Side-chain substitutions in a minibinder against ribosomal protein uS10

The target is small ribosomal subunit protein uS10 from Cenarchaeum symbiosum.

Target sequence: MTQSARVKLTSINLLKLDGVCGIIMDIGKRTGVRIKGPTPLPVKKLHIATRKSPCGSGTETYEKWEMRMHRRIIDISADDKTIRRLIDLKIPDDVHLELFLT

Starting binder sequence: GKKIVIYHNESEAARRAVKRELRKLIRFMKRNGFPKEEIREVEELLKKVDKLSWSDTMIELVKIFQKYVEKYGIKNLKKIIRFLDRIVEIYSQ

Co-folded model of the target and the binder:
């Protein structure tokens, strides 16, 4: 039985994200399923911003904090074997994987 | 279509470490006179950590601090940044 599956991956670590994408692509090659991707999605940025106020003669520098979340999508025409492997997949803690079945 | 969210094996050790840091943060906020509203929001986040992904946890935490910074400017900003960096480090283990 074959299902259309979409894997959404999110991470702050680009190297680990691409590594997990490679693992998923390898799973598809071994099971002989069709795979599309990995497709990059727009980077989601989280930030703390202060209102810059240049009033007065101060030389204060306001610190800004930013975190970038990189996202990828992989579409798979998966059979039950492939879906089970995706569910059982061991991945780094800083990579978030969501599986959508259609 | 069905959505199945696969829990991506975030370690229980990482969740425990994040909860510990959130408790430290709450003590810091109380000691430094943060408004009770912001403290309550962090306390509620602490209760939800086991149910959230690391990305959802960071999103909620940044929302809390952005509201604080909008109201109070750079007060405590360096401490907030250091705390956020520690949480990111825990999730990057």
């Amino acid at each position: 039985m074959t299902q259309s599956a979409r894997v959404k991956l999110t991470s702050i670590n680009l190297l680990k994200l691409d590594g997990v994408c490679g693992i998923i692509m390898d799973i598809g090659k071994r099971t002989g399923v069709r795979i599309k991707g990995p497709t990059p999605l727009p980077v989601k940025k989280l930030h703390i911003a202060t209102r810059k106020s240049p009033c007065g003669s101060g030389t204060e520098t306001y610190e800004k904090w930013e975190m970038r979340m990189h996202r990828r999508i992989i579409d798979i025409s998966a059979d039950d074997k492939t879906i089970r492997r995706l569910i059982d997949l061991k991945i780094p803690d800083d990579v978030h994987l969501e599986l959508f079945l259609t | 279509g069905k959505k199945i969210v696969i829990y991506h094996n975030e370690s229980e050790a990482a969740r425990r470490a994040v909860k510990r840091e959130l408790r430290k943060l709450i003590r810091f906020m109380k000691r430094n006179g943060f408004p009770k509203e912001e403290i309550r929001e962090v306390e509620e986040l602490l209760k939800k950590v086991d149910k959230l992904s690391w990305s959802d946890t960071m999103i909620e935490l940044v929302k809390i601090f952005q509201k604080y910074v909008e109201k109070y400017g750079i007060k405590n900003l360096k401490k907030i940044i250091r705390f956020l960096d520690r949480i990111v480090e825990i999730y990057s283990q």

All structures and binding outcomes here are computer predictions, not measurements.

The first variant changes the binder's tryptophan 54 to tyrosine and glutamine 66 to histidine, and it ranks far worse than the start. Originally, Trp54 rests against the target's Ile12 and Met69, while Gln66 hydrogen-bonds to the backbone of target Ala49. A smaller ring and a less flexible polar group may fit these sites poorly, but the variant has no reliable pose to confirm this.

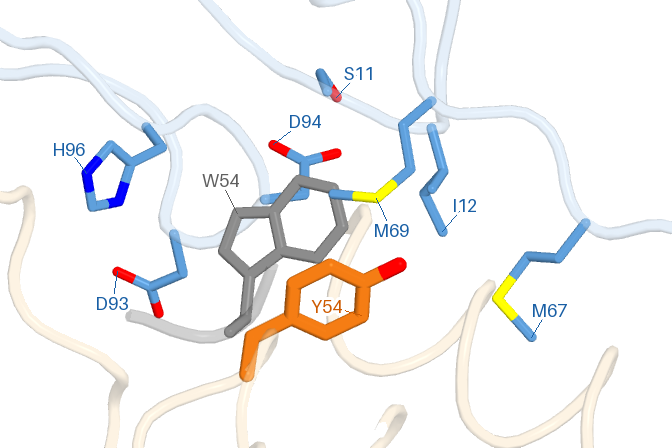
Tryptophan 54 to tyrosine near target Ile12 and Met69, with the old side chain gray, the new one orange and target residues blue. The close-ups each come from a single predicted structure, whose polar contacts are dashed; a bond that most other predictions lack is treated as absent in the text.

Changing isoleucine 4 to tryptophan and isoleucine 59 to valine brings a large predicted loss. In the start, binder Ile4 touches target Leu101, and binder Ile59 lies against target Lys44, Leu46 and Met69. The new placement is uncertain, so excess bulk at 4 and reduced packing at 59 are only possibilities.

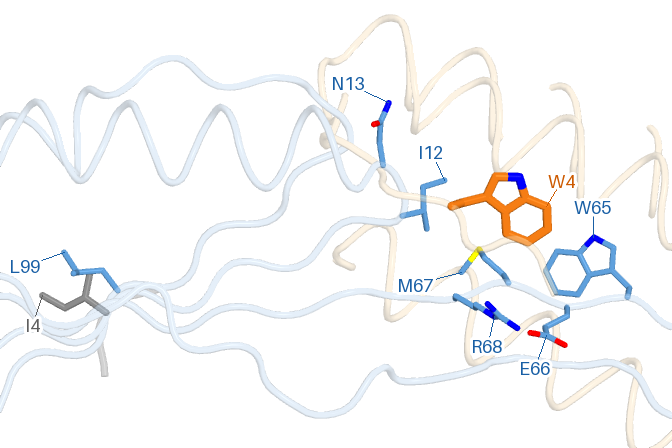
Isoleucine 4 to tryptophan, overlaid on the earlier pose, with target Trp65, Met67 and Leu99.

With isoleucine 81 to tryptophan and leucine 84 to isoleucine, the binder comes out far behind in the prediction. Both original residues sit in helix 4 against target Trp65, and Ile81 also meets target Glu63. A large ring and altered branching could spoil that fit, though the model cannot place this variant with confidence.

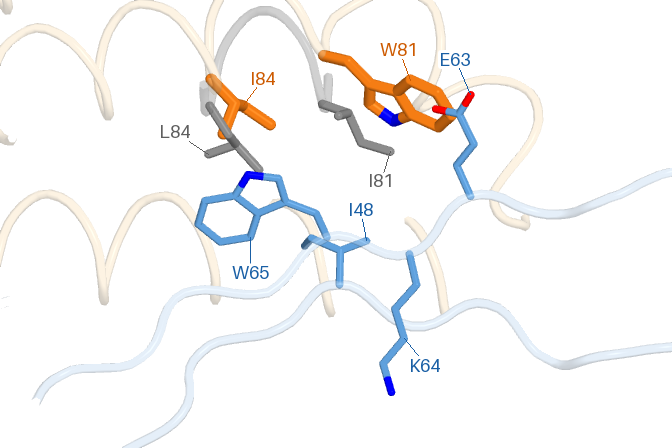
Isoleucine 81 to tryptophan and leucine 84 to isoleucine, overlaid on the earlier pose near target Glu63 and Trp65.

Histidine 8 to serine, paired with isoleucine 81 to lysine, ranks better. Binder Lys81 keeps the packing on target Trp65 and adds a salt bridge to target Glu63. Lysine seems suited to this spot, offering a hydrocarbon stem to the ring and a positive tip to the acid. In the binder's loop, Ser8 gives up most of histidine's packing on target Ile91, His96 and Leu97, while its neighbors Tyr7 and Asn9 gain contacts. Both substitutions enter the running best.

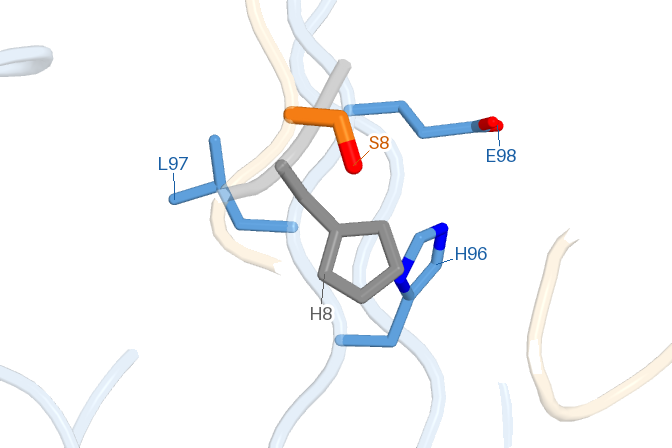
Histidine 8 to serine near target His96, Leu97 and Glu98, with the old binder overlaid on the new pose.

Together, lysine 3 to valine and glutamate 10 to alanine are predicted to be harmful. Removing binder Lys3 takes a positive charge away from target Arg6, but it also sacrifices packing on target Phe100. Binder Ala10 loses glutamate's contact with target His96, and the backbone hydrogen bond between binder Ile6 and target Leu99 disappears. These losses may outweigh any relief from repulsion.

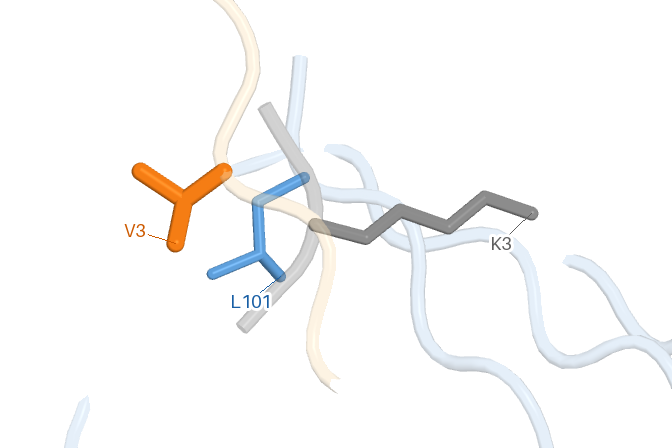
Lysine 3 to valine near target Leu101, with the old binder overlaid on the new pose.

Asparagine 9 to glycine with aspartate 85 to arginine ranks far worse. In the running best, binder Asn9 hydrogen-bonds to the backbone of target Val95 and Leu97, and binder Asp85 to target Trp65. Glycine has no side chain to offer, and arginine cannot replace aspartate as an acceptor. Either could matter, but no dependable pose emerges.

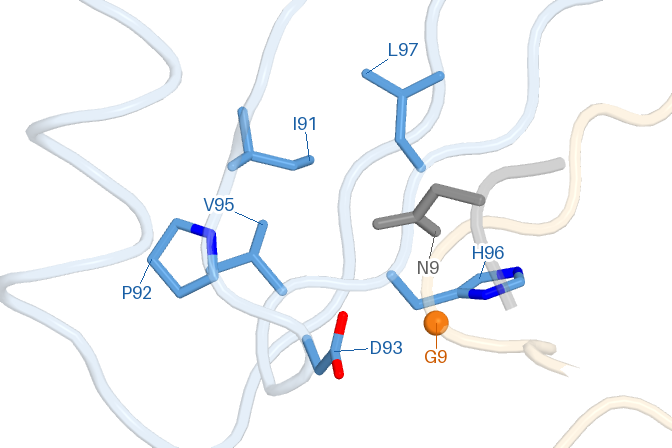
Asparagine 9 to glycine, overlaid on the earlier pose near target Val95 and Leu97.

The next variant combines serine 55 to valine, glutamate 70 to aspartate and isoleucine 74 to arginine, and comes out ahead in the prediction. In helix 3, serine touches only target Met69, whereas the more hydrophobic Val55 also reaches target Thr10 and His96. Binder Asp70 forms a salt bridge with target Arg51, where the longer glutamate has no lasting partner. In helix 4, Arg74 extends a contact with target Thr50 across Thr61, Tyr62 and Glu63, and hydrogen-bonds to the backbone of target Glu60. Any of these could contribute, and all three are carried forward.

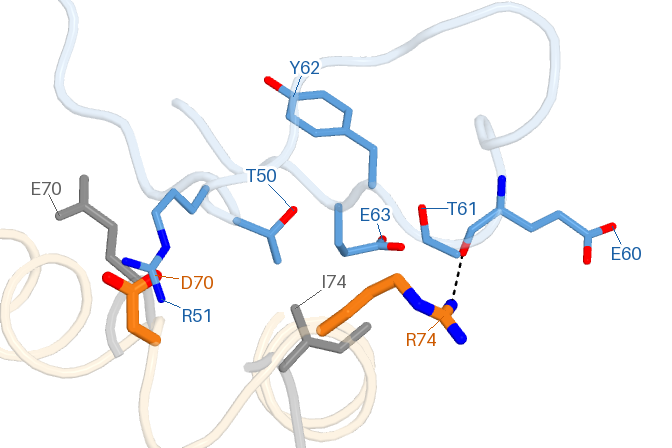
Isoleucine 74 to arginine and glutamate 70 to aspartate, with target Thr50, Arg51 and Glu60 through Glu63.

Valine 55 to serine, phenylalanine 65 to methionine and lysine 81 to tryptophan add up to a large predicted loss. Binder Ser55 lets go of target Thr10 and His96, while binder Trp81 still lies against target Glu63 and Trp65 but cannot make the salt bridge. Binder Met65 preserves the contact with target Ile48, so the other two substitutions are the more visible suspects.

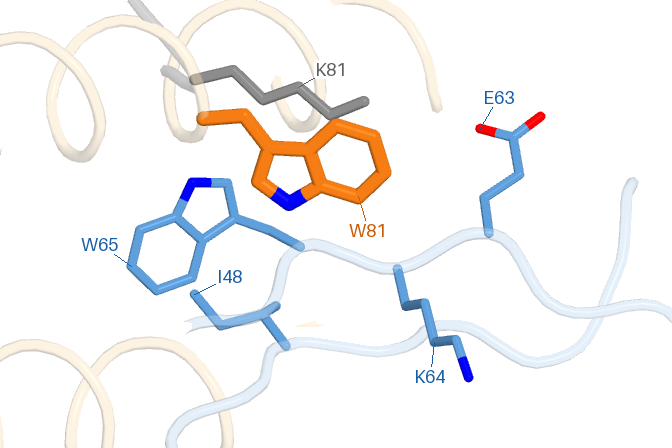
Lysine 81 to tryptophan near target Glu63 and Trp65, with the old binder overlaid on the new pose.

A variant carrying isoleucine 4 to asparagine, glutamine 66 to asparagine and valine 69 to arginine ranks worse. Position 4 only grazes the target either way. The hydrogen bond from binder position 66 moves from the backbone of target Ala49 to that of His47. Binder Arg69 takes over the bond to Ala49 but loses valine's packing along target Ile48, Ala49 and Thr50. The binder shifts and its Trp54 sheds contacts, suggesting that the new bonds do not make up for a close nonpolar fit.

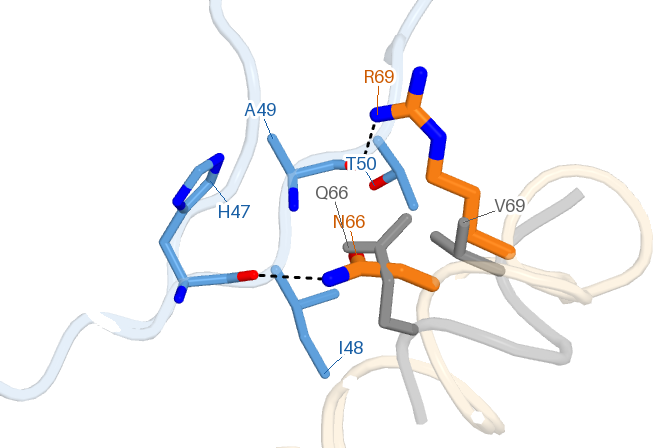
Glutamine 66 to asparagine and valine 69 to arginine beside target His47 through Thr50.

Valine 55 to glutamate plus aspartate 85 to isoleucine is predicted to be very harmful. The first puts a charge where valine nestles against target Thr10, Met69 and His96, and the second removes the hydrogen-bond partner of target Trp65. Both look like polarity mismatches, although the modelled complex is too uncertain to tell.

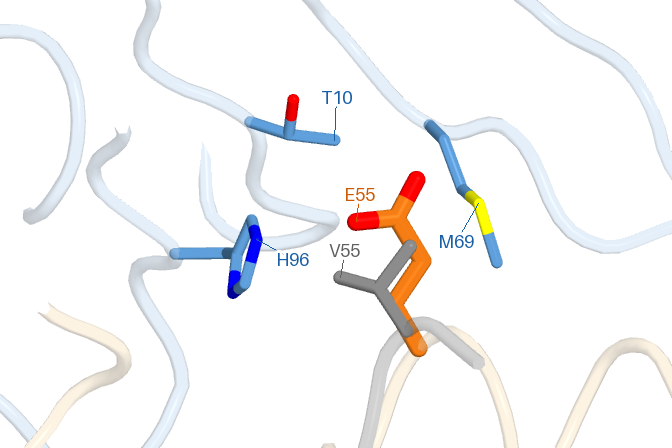
Valine 55 to glutamate among target Thr10, Met69 and His96.

Serine 8 to histidine and alanine 14 to lysine yield a predicted gain. The binder's restored His8 now hydrogen-bonds to the backbone of target Leu89. From helix 1, where alanine makes no consistent contact, Lys14 reaches target Asp93 and forms a salt bridge. Both join the running best. Since histidine leaves in one improved variant and returns in another, its own value remains unclear.

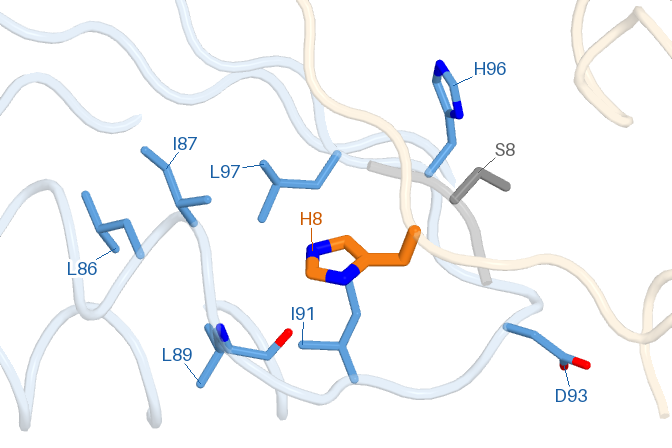
Serine 8 to histidine near target Leu89, Asp93 and His96.

Changing valine 62 to tryptophan and lysine 78 to isoleucine puts the binder far behind in the prediction. Binder Val62 fits among target Leu46, His47, Ile48 and Trp65. Tryptophan adds a hydrogen bond to that leucine's backbone but loses target Trp65, and binder Phe65 parts from target Ile48, perhaps through crowding. Binder Ile78 also gives up lysine's contact with target Glu63.

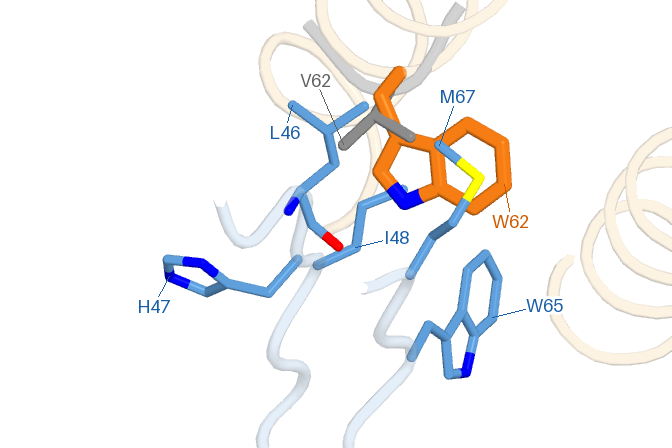
Valine 62 to tryptophan with target Leu46, His47, Ile48 and Trp65.

The combination of lysine 14 to glycine, phenylalanine 65 to aspartate and arginine 74 to methionine ranks far worse. It removes the charge that pairs with target Asp93, replaces a ring on target Ile48 with an acid, and neutralizes the side chain beside target Glu63. Each is a plausible cost, but there is no trustworthy pose to inspect.

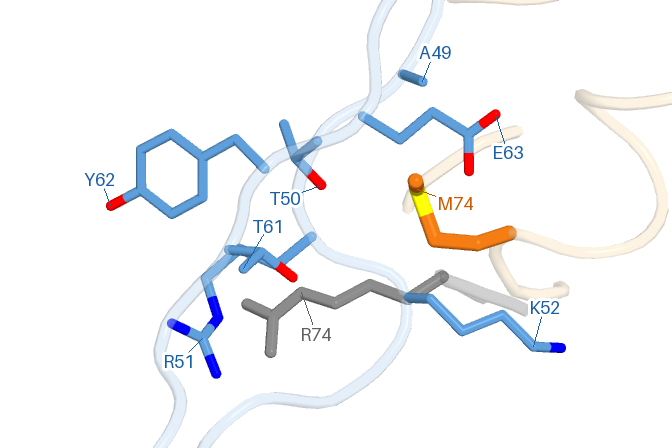
Arginine 74 to methionine near target Thr50, Tyr62 and Glu63.

Glycine 1 to lysine with aspartate 70 to tyrosine gives a predicted loss. Binder Lys1 gains packing on target Thr102, while binder Tyr70 loses the salt bridge to target Arg51 and finds no stable replacement. A contact between chain ends, which are often mobile, is probably a poor trade for that charge pair.

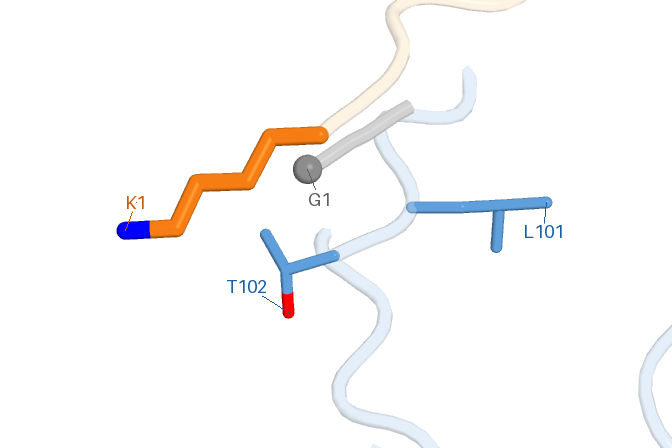
Glycine 1 to lysine beside target Leu101 and Thr102.

With arginine 74 to histidine and leucine 77 to histidine, the design ranks worse. Of arginine's broad contacts, binder His74 retains only target Tyr62. Binder His77 merely brushes the surface, where leucine sits against target Ile48 and Glu63. Histidine appears too short for the first site and too polar for the second.

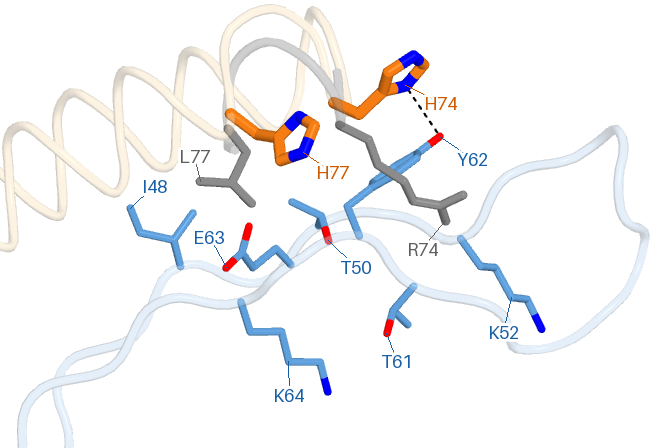
Arginine 74 to histidine and leucine 77 to histidine, with target Ile48, Thr50, Tyr62 and Glu63.

Arginine 74 to phenylalanine, lysine 81 to aspartate and serine 92 to asparagine produce a large predicted loss. Binder Phe74 settles on target Ala49, Thr50 and Lys64, leaving Thr61 through Glu63. Binder Asp81 still touches target Trp65, but loses the salt bridge and may repel target Glu63. New packing between binder Asn92 and target Ile12 evidently does not compensate.

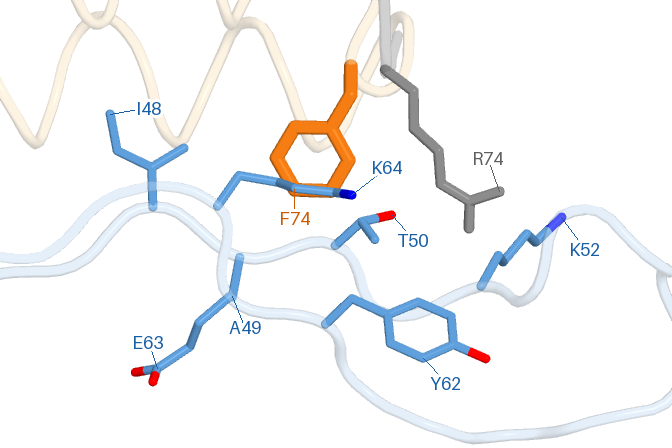
Arginine 74 to phenylalanine near target Ala49, Thr50 and Lys64.

Isoleucine 4 to tryptophan, histidine 8 to tyrosine and arginine 74 to tyrosine come out far behind in the prediction. Each new ring finds a partner on the target: Trp4 meets Phe100, Tyr8 meets His96, and Tyr74 meets Thr50, Glu60 and Glu63. However, hydrogen bonds to the backbone of target Leu89 and the positive charge near target Glu63 are missing, and backbone pairing with target Leu101 slips from binder Lys2 to Lys3. Extra aromatic surface seems no substitute for the original arrangement.

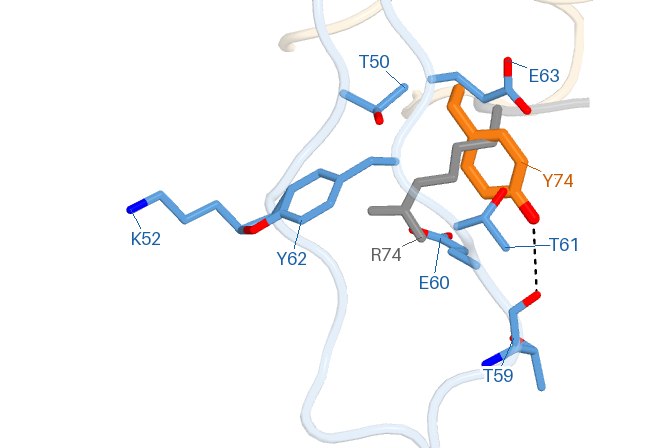
Arginine 74 to tyrosine with target Thr50, Glu60 and Glu63.

The best design overall ranks far better than the start and has a confidently predicted interface. It carries alanine 14 to lysine, serine 55 to valine, glutamate 70 to aspartate, isoleucine 74 to arginine and isoleucine 81 to lysine, with histidine back at position 8.

Final binder sequence: GKKIVIYHNESEAKRRAVKRELRKLIRFMKRNGFPKEEIREVEELLKKVDKLSWVDTMIELVKIFQKYVDKYGRKNLKKIKRFLDRIVEIYSQ

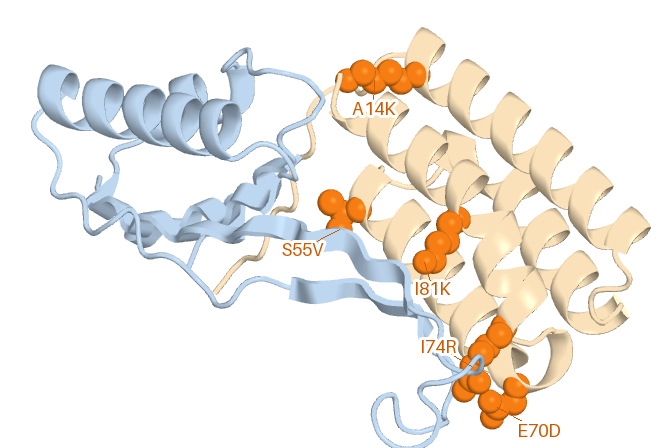
The final complex, with the target pale blue, the binder pale orange and side chains that differ from the start as orange spheres.

The predictions favor a hydrophobic binder face bordered by complementary charges, although substitutions made in groups leave each position's share an inference. In helix 3, Trp54, Val55, Ile59, Val62, Phe65 and Val69 cover the target surface around Ile12, Met69, Leu46 and Ile48. In helix 4, Leu84 and Val88 rest on target Trp65. Around this core, the favored binder has Lys14 for target Asp93, Asp70 for target Arg51, Lys81 for target Glu63, and a long Arg74 across the target's Thr61 and Tyr62 loop. It also keeps hydrogen-bonding side chains at its own His8, Gln66 and Asp85.

The predictions disfavor variants with tryptophan at binder positions 4, 62 or 81, rings or methionine at 74, acids at 55, 65 or 81, or arginine or isoleucine at 85. A new contact is seldom favored when it costs an existing salt bridge or close nonpolar packing.